Mutating a nanobody against a Rokubacteria DUF3047 protein

The surface this nanobody covers is a patch of strands and neighbouring loops on a DUF3047 domain-containing protein from unclassified Candidatus Rokubacteria. Aromatic rings, methionine and isoleucine lie there alongside acidic side chains and exposed backbone.

Target sequence: MSLAVAGLALALTLGAGPSRAVRVDDWASRQAGPLELGGAWRTYPFYERPAFTQPPAVVVDGGRPALRLSTDNESMRLGRALKVDLRQTPRLVWEWKALVLPERGDVRNRRLNDQAARLMVVFEGMRGIAYVWDTSAPVGAETQPDLLEIFQRVLIVVRSGASGVGQWHRQTRDVHADYRRVFGEEPRATNFIGLESHSNDTRSQSAALFGAVYFEPR

Starting nanobody: QVQLVESGGGLVQAGGSLRLSCAASGATSSLFYMTWFRQAPGKEREFVAAVYVNDGSTTYLPSVKGRFTISRDNAKNTVYLQMSSLKPEDTAVYYCGGVNNPVFTSEDDVDYWGQGTQVTVSS

Here is the predicted structure of the unmutated complex.
Amino acid sequence: MSLAVAGLALALTLGAGPSRAVRVDDWASRQAGPLELGGAWRTYPFYERPAFTQPPAVVVDGGRPALRLSTDNESMRLGRALKVDLRQTPRLVWEWKALVLPERGDVRNRRLNDQAARLMVVFEGMRGIAYVWDTSAPVGAETQPDLLEIFQRVLIVVRSGASGVGQWHRQTRDVHADYRRVFGEEPRATNFIGLESHSNDTRSQSAALFGAVYFEPR
Amino acid sequence: QVQLVESGGGLVQAGGSLRLSCAASGATSSLFYMTWFRQAPGKEREFVAAVYVNDGSTTYLPSVKGRFTISRDNAKNTVYLQMSSLKPEDTAVYYCGGVNNPVFTSEDDVDYWGQGTQVTVSS
């Protein structure tokens, strides 16, 4: 189609804020109901026919479109490929609302490592940072729950506990700065962004809403 | 579904070289990693090397770093393990693996396995 270049340029300008922002999703253009998997969003690991207790769904919460993740003794991980140059757009901005905290969830204990919500950033070079709403660990806690040398991820607690459950919160992180701090090197580009909710370690329930997610300039 | 077929194993003298191949077929576009593990007699299966498909990043078991090189031919959906300076302790069945998760942290994350190819290094 001769309009493909113009269409692509328009898609890039539809992000939240200035034309230089990189949108992950804002759910606004999607039909309410079960999220269609196999387009931008898929499970990780990939399952051709995933079975969920409650399928992930686009909802409207007080007029705000959102993705709902809800689990019962299970893990839900949805993600999309997205390359972001963190030299240009290092600020990750997202909105979330925890609905159900997994009972006794604690990022510091592998046997209880469940969270109502995680925002996972995967970088080139087999590294990751996840920003989490934990049940128990204090804000600012950082853990590396996997000790294998294959993929290195650091979980950073940005919210914790029942304070603010049921309310929307806007979070901002300078991912470039976080990467330099935790890994001691210049970040490479992102290559995958994940939204997660977990209750399988605690054998409990979890639920959260994710609003708009995007990267922006400083 | 992804099918993985290894080849290139055999008997080699210590100090020698071998190149293992793993041909992947089926729904290979779902893979984030291709990997090699090995299992020596009486031992648990251990990680050897992995390549992240999207960016070509690699990582290695420390004891093989500098001696083994994992590489991938995207056009042929084939991963290779070039082994050099082989030692008797490298004797094992070598397994190719496919991982459909961008977060690969344990053997349990490997979704597809080949049948294995024997490598025997004689002293």

Target residues are always marked as such, and all others belong to the binder, with sequential numbering along each chain. Initially, the CDR1 and CDR2 loops meet target M126, N191 and F192, while CDR3 runs from target F46 to target I150 and F151. All structures and effects on binding are computed estimates, and none has been tested experimentally.

Candidate 1. What happens when the starting design takes N54A in CDR2 and T105Y in CDR3?

Prediction: Predicted binding is much weaker. Position 54 has no steady contact before or after. T105 lies against target D146 and F151, whereas tyrosine keeps only the latter. The binder shifts, pulling F32, Y52 and T59 away from target F192, N191 and I150, respectively. The larger ring may fit poorly in this setting, but neither mutation is isolated.

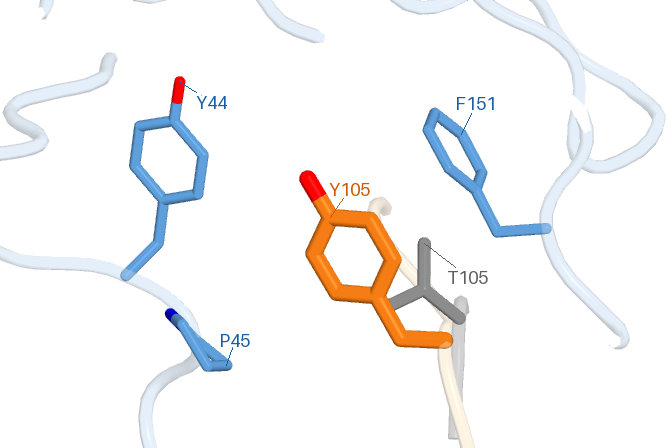
T105Y near target Y44, P45 and F151, with the old binder overlaid on the new pose, the old side chain gray, the new orange and target residues blue. Throughout, dashed lines are the polar contacts of just the one model drawn; some don't hold up in repeat predictions, and the text doesn't count them.

Candidate 2. How does Y33E in CDR1 fare together with T59I in CDR2?

Prediction: The pair is predicted to be severely damaging. Y33 and T59 both rest on target M126, and T59 also touches target I150 and hydrogen-bonds to the backbone of target E149. The mutant cannot be placed reliably, so its contacts are unknown. A charge beside methionine and the loss of the threonine hydroxyl are both plausible costs.

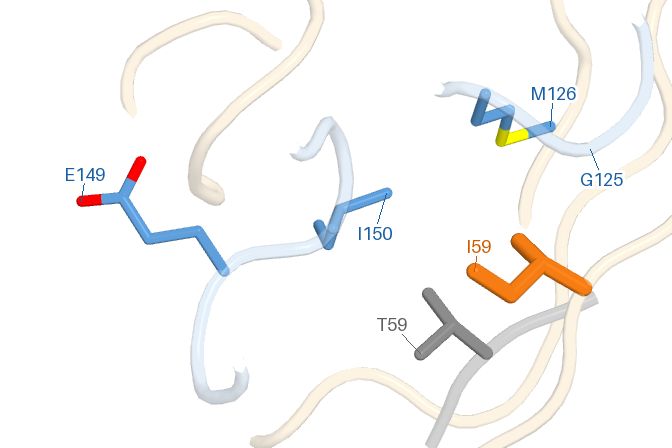
T59I with target G125, M126, E149 and I150.

Candidate 3. What follows from Y52F and S57R, both in CDR2?

Prediction: This candidate is inferior by the score. F52 stays against target N191 but gives up tyrosine's hydrogen bond to it and the contact with target M126. S57 bonds to the backbone of target G125 and touches target M126. Arginine does neither and brings its positive charge near target R188, suggesting repulsion.

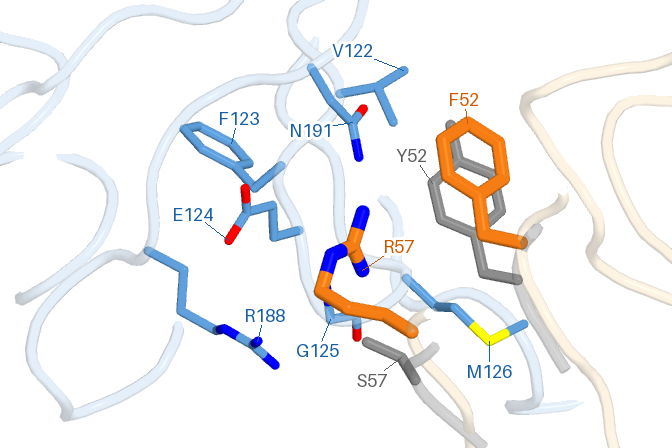
S57R and Y52F among target E124, G125, M126, R188 and N191.

Candidate 4. Suppose T59V in CDR2 is paired with F104L in CDR3. What changes?

Prediction: Together they are predicted to impair binding. Both new side chains still touch target I150. However, valine lacks the hydroxyl that bonds to the backbone of target E149, and position 104 loses its backbone hydrogen bond with target F151. Nonpolar contact alone seems a poor substitute, though either mutation could be responsible.

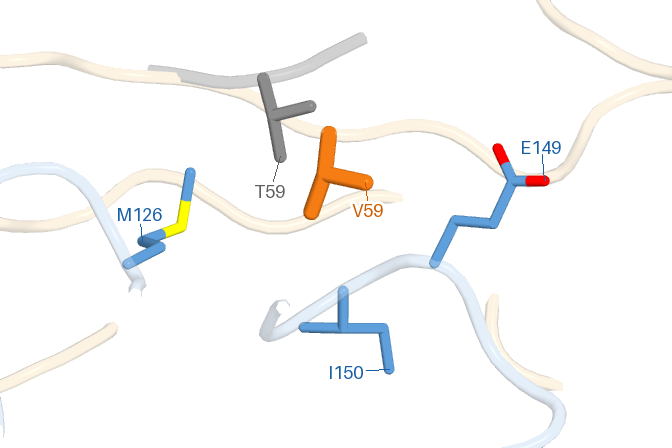
T59V beside target M126, E149 and I150.

Candidate 5. What does Y52F do alone?

Prediction: Predicted binding is stronger, and Y52F enters the working design, the best so far. Without its hydroxyl, the ring still lies on target N191, losing the hydrogen bond and the contact with target M126. Elsewhere, framework F37 reaches target I150, framework F47 reaches target M126 and N54 meets target A81, while T59 leaves target I150 and T105 leaves target D146. The new nonpolar packing may outweigh the losses. This also points to S57R as the liability in candidate 3.

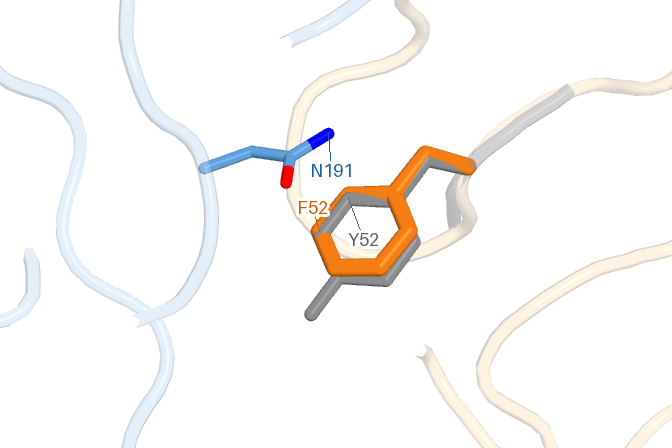
Y52F beside target N191, with the old binder overlaid on the new pose.

Candidate 6. With F52 in place, what is the effect of N101G and T105S in CDR3?

Prediction: The result is far inferior by the score. N101 rests on target P45, which glycine only grazes. In the working design, T105 hydrogen-bonds to target E149 and pairs its backbone with target I150. Serine instead bonds to target D146 and pairs with target L148. The binder moves and the newly gained framework contacts disappear, so these smaller residues may let CDR3 settle less favorably.

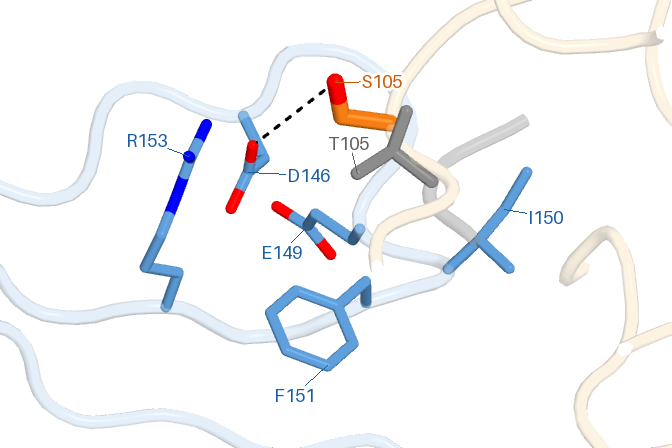
T105S with target D146, E149, I150, F151 and R153.

Candidate 7. How does the working design respond to S57M in CDR2 and S106D in CDR3?

Prediction: These mutations are predicted to impair binding greatly. Methionine keeps serine's contact with target E124 and extends to target R188, but the backbone of T58 loses its hydrogen bond to that arginine. F47 also leaves target M126, and T59 leaves target G125. Position 106 only brushes target I150 either way. Crowding at 57 is plausible, although the added charge at 106 cannot be excluded.

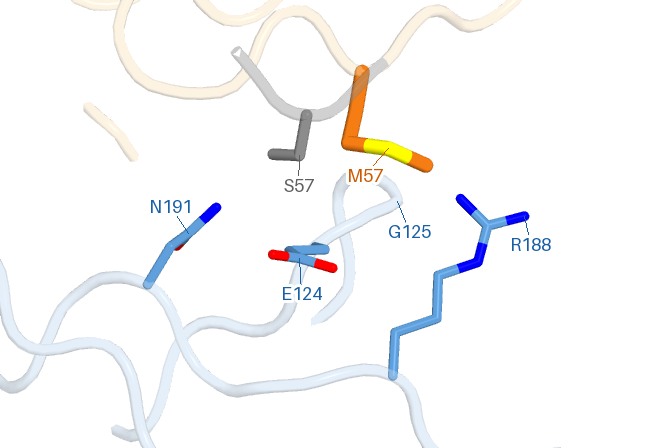
S57M near target E124, G125, R188 and N191.

Candidate 8. What about N101S in CDR3 by itself?

Prediction: Predicted binding is weaker. Serine touches target P45 as asparagine does, yet the pose changes. F52 gains target M126 and T105 gains target D146, while F37, F47 and N54 lose the contacts acquired in candidate 5. Asparagine may help position the loop, though its local contact does not show how.

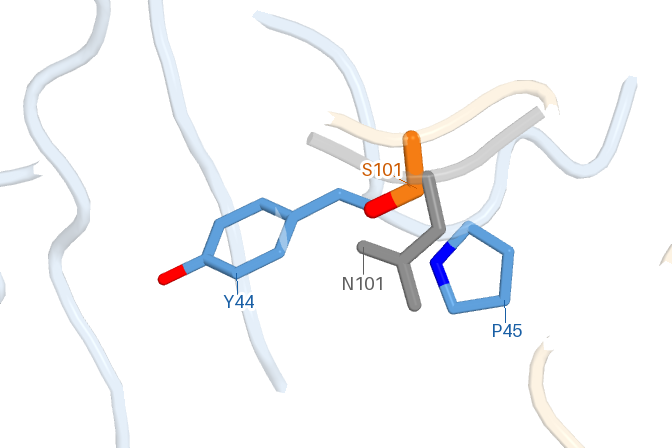
N101S beside target Y44 and P45.

Candidate 9. What results from combining Y33V in CDR1 with T105Y?

Prediction: The combination is predicted to be highly damaging. It replaces the ring lying on target M126 and the threonine bonded to target E149. No dependable pose emerges, so new contacts cannot be described. Candidate 2 behaved similarly, hinting that Y33 helps seat the binder, but each case includes a second mutation.

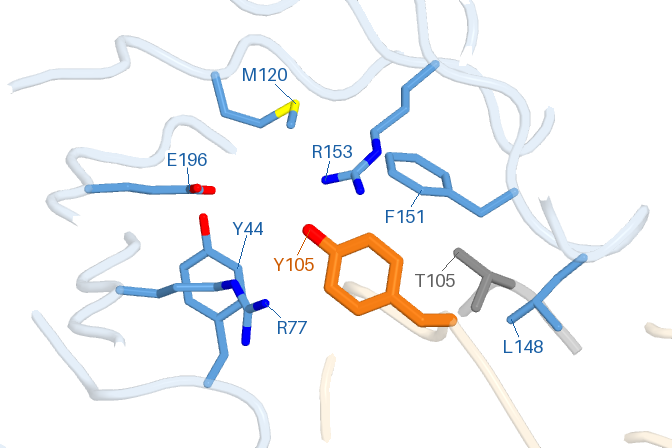
T105Y with target Y44, M120, L148, F151 and R153.

Candidate 10. What does D55T in CDR2 do?

Prediction: It is predicted to be tolerated, with essentially no change, and is not carried forward. D55 sits near the like charge of target E124. Threonine removes that pairing and both touches and hydrogen-bonds to target N191, which S57 now bonds to as well. The contacts look favorable and do not explain the neutral outcome.

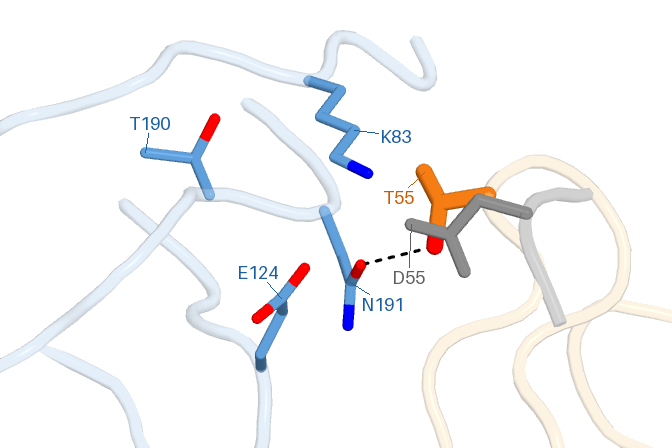
D55T among target K83, E124, T190 and N191.

Candidate 11. What if D55T is accompanied by V103I in CDR3?

Prediction: The pair is predicted to improve binding, and both join Y52F in the working design. T55 and S57 again bond to target N191. V103 touches target F151, while the longer isoleucine also reaches target M120 on a strand. F32 gains target Y44 too. Since D55T alone is neutral, V103I appears to supply the gain, at least alongside T55, probably by filling nonpolar space.

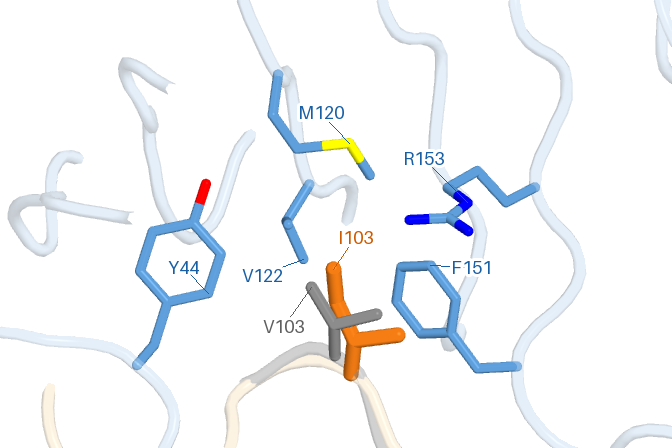
V103I with target Y44, M120, V122, F151 and R153.

Candidate 12. How does E107A in CDR3 compare with this working design?

Prediction: Predicted binding is about the same, and E107 stays. Glutamate only skims target I150, and alanine has no lasting contact. This side chain probably contributes little to the interface.

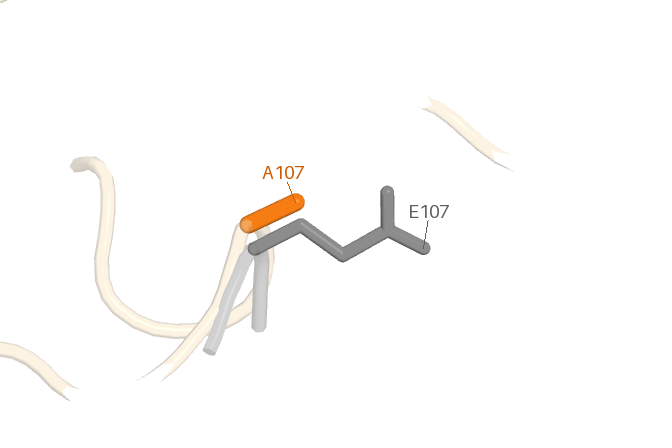
E107A, with no target residue near enough to be drawn.

Candidate 13. What is the effect of N101S together with T105Y?

Prediction: This candidate is far inferior by the score. Position 101 remains on target P45. T105 touches target E149 and pairs its backbone with target I150. Tyrosine abandons both for target D146, L148 and F151, hydrogen-bonding to the aspartate. Although I103 gains target V122, S30 loses its backbone bond to target R42 and F32 leaves target Y44. N101S was unfavorable alone, so tyrosine need not be the cause.

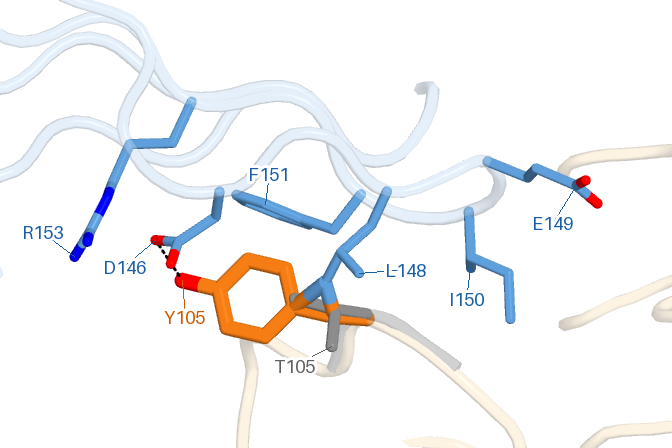
T105Y near target D146, L148, E149, I150 and F151.

Candidate 14. What happens with F52G in CDR2?

Prediction: Predicted binding becomes much weaker. The phenyl ring lies against target N191 and F192, whereas glycine makes no steady contact. F37 and F47 also part from target I150 and M126, respectively, and S29 loses its backbone bond to target R42. The ring seems to support the fit well beyond its own neighbours.

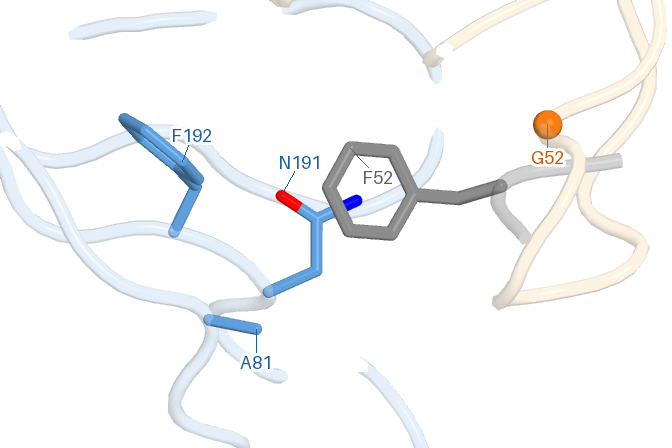
F52G beside target A81, N191 and F192.

Candidate 15. How do N54A and T105Y fare in the current working design?

Prediction: Here they are predicted to be advantageous, and both are kept. Alanine loosens the contact that N54 makes with target A81. Y105 preserves threonine's contact with target E149 and backbone bond with target I150, and adds packing against target F151. That aromatic contact is a plausible benefit, though N54A may contribute. The contrast with candidate 1 suggests that Y52F, D55T and V103I, or some of them, let the pair fit without disturbing the interface.

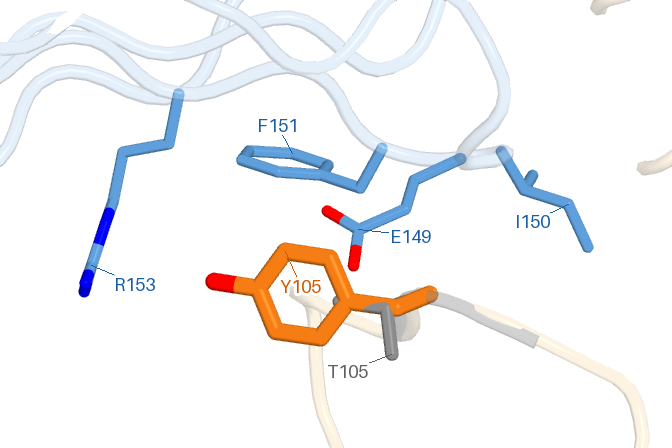
T105Y with target E149, I150, F151 and R153.

Candidate 16. What does F52W do in CDR2?

Prediction: It is predicted to impair binding, so F52 stays. Tryptophan touches target N191 and F192 just as phenylalanine does, and I103 gains target V122. However, T55 comes away from target N191, and both T55 and S57 lose their hydrogen bonds to it. The larger ring probably displaces these neighbours.

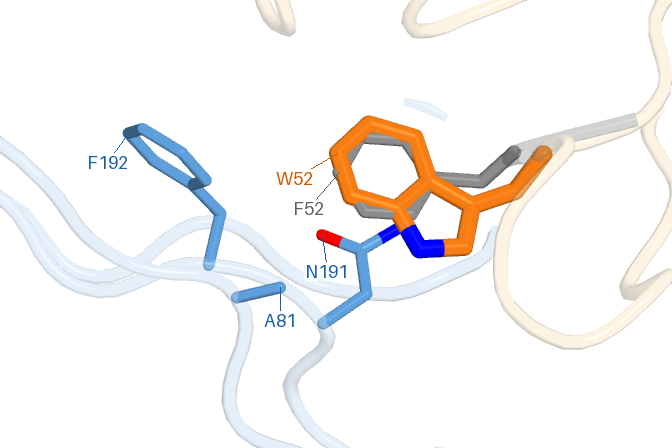
F52W beside target A81, N191 and F192.

The best design overall is candidate 15, carrying Y52F, N54A, D55T, V103I and T105Y. Its predicted binding is much stronger than that of the start, and its interface is modelled with confidence.

Final sequence: QVQLVESGGGLVQAGGSLRLSCAASGATSSLFYMTWFRQAPGKEREFVAAVFVATGSTTYLPSVKGRFTISRDNAKNTVYLQMSSLKPEDTAVYYCGGVNNPIFYSEDDVDYWGQGTQVTVSS

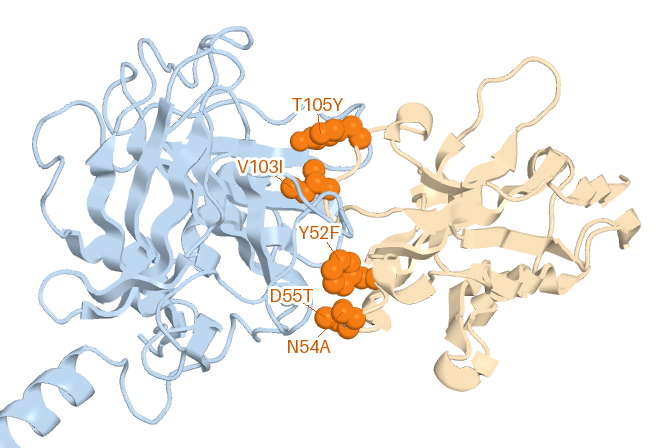
The final complex, with the target pale blue, the binder pale orange and side chains that differ from the start as orange spheres.

Against this target, the predictions favor a nonpolar core held in place by hydrogen bonds. Binder Y33, F37, F47 and F104 cover the patch formed by target M126 and I150, and P102 lies against target Y44 and F192. Isoleucine at 103 extends the core to target M120. The backbones of binder residues 100, 104 and 105 pair with target F46, F151 and I150, respectively, and tyrosine at 105 is favored only in the setting that preserves its pairing.

At 52, phenylalanine suits target N191 and F192 better than tyrosine, tryptophan or glycine. Small hydroxyl side chains at 55 and 57 can bond to target N191, although that alone brings no predicted gain. Asparagine is preferred to serine at 101, while 107 tolerates alanine. On the less certain evidence of paired mutations, the predictions also favor keeping Y33, T59 and F104, and avoiding long or positively charged side chains at 57 beside target R188.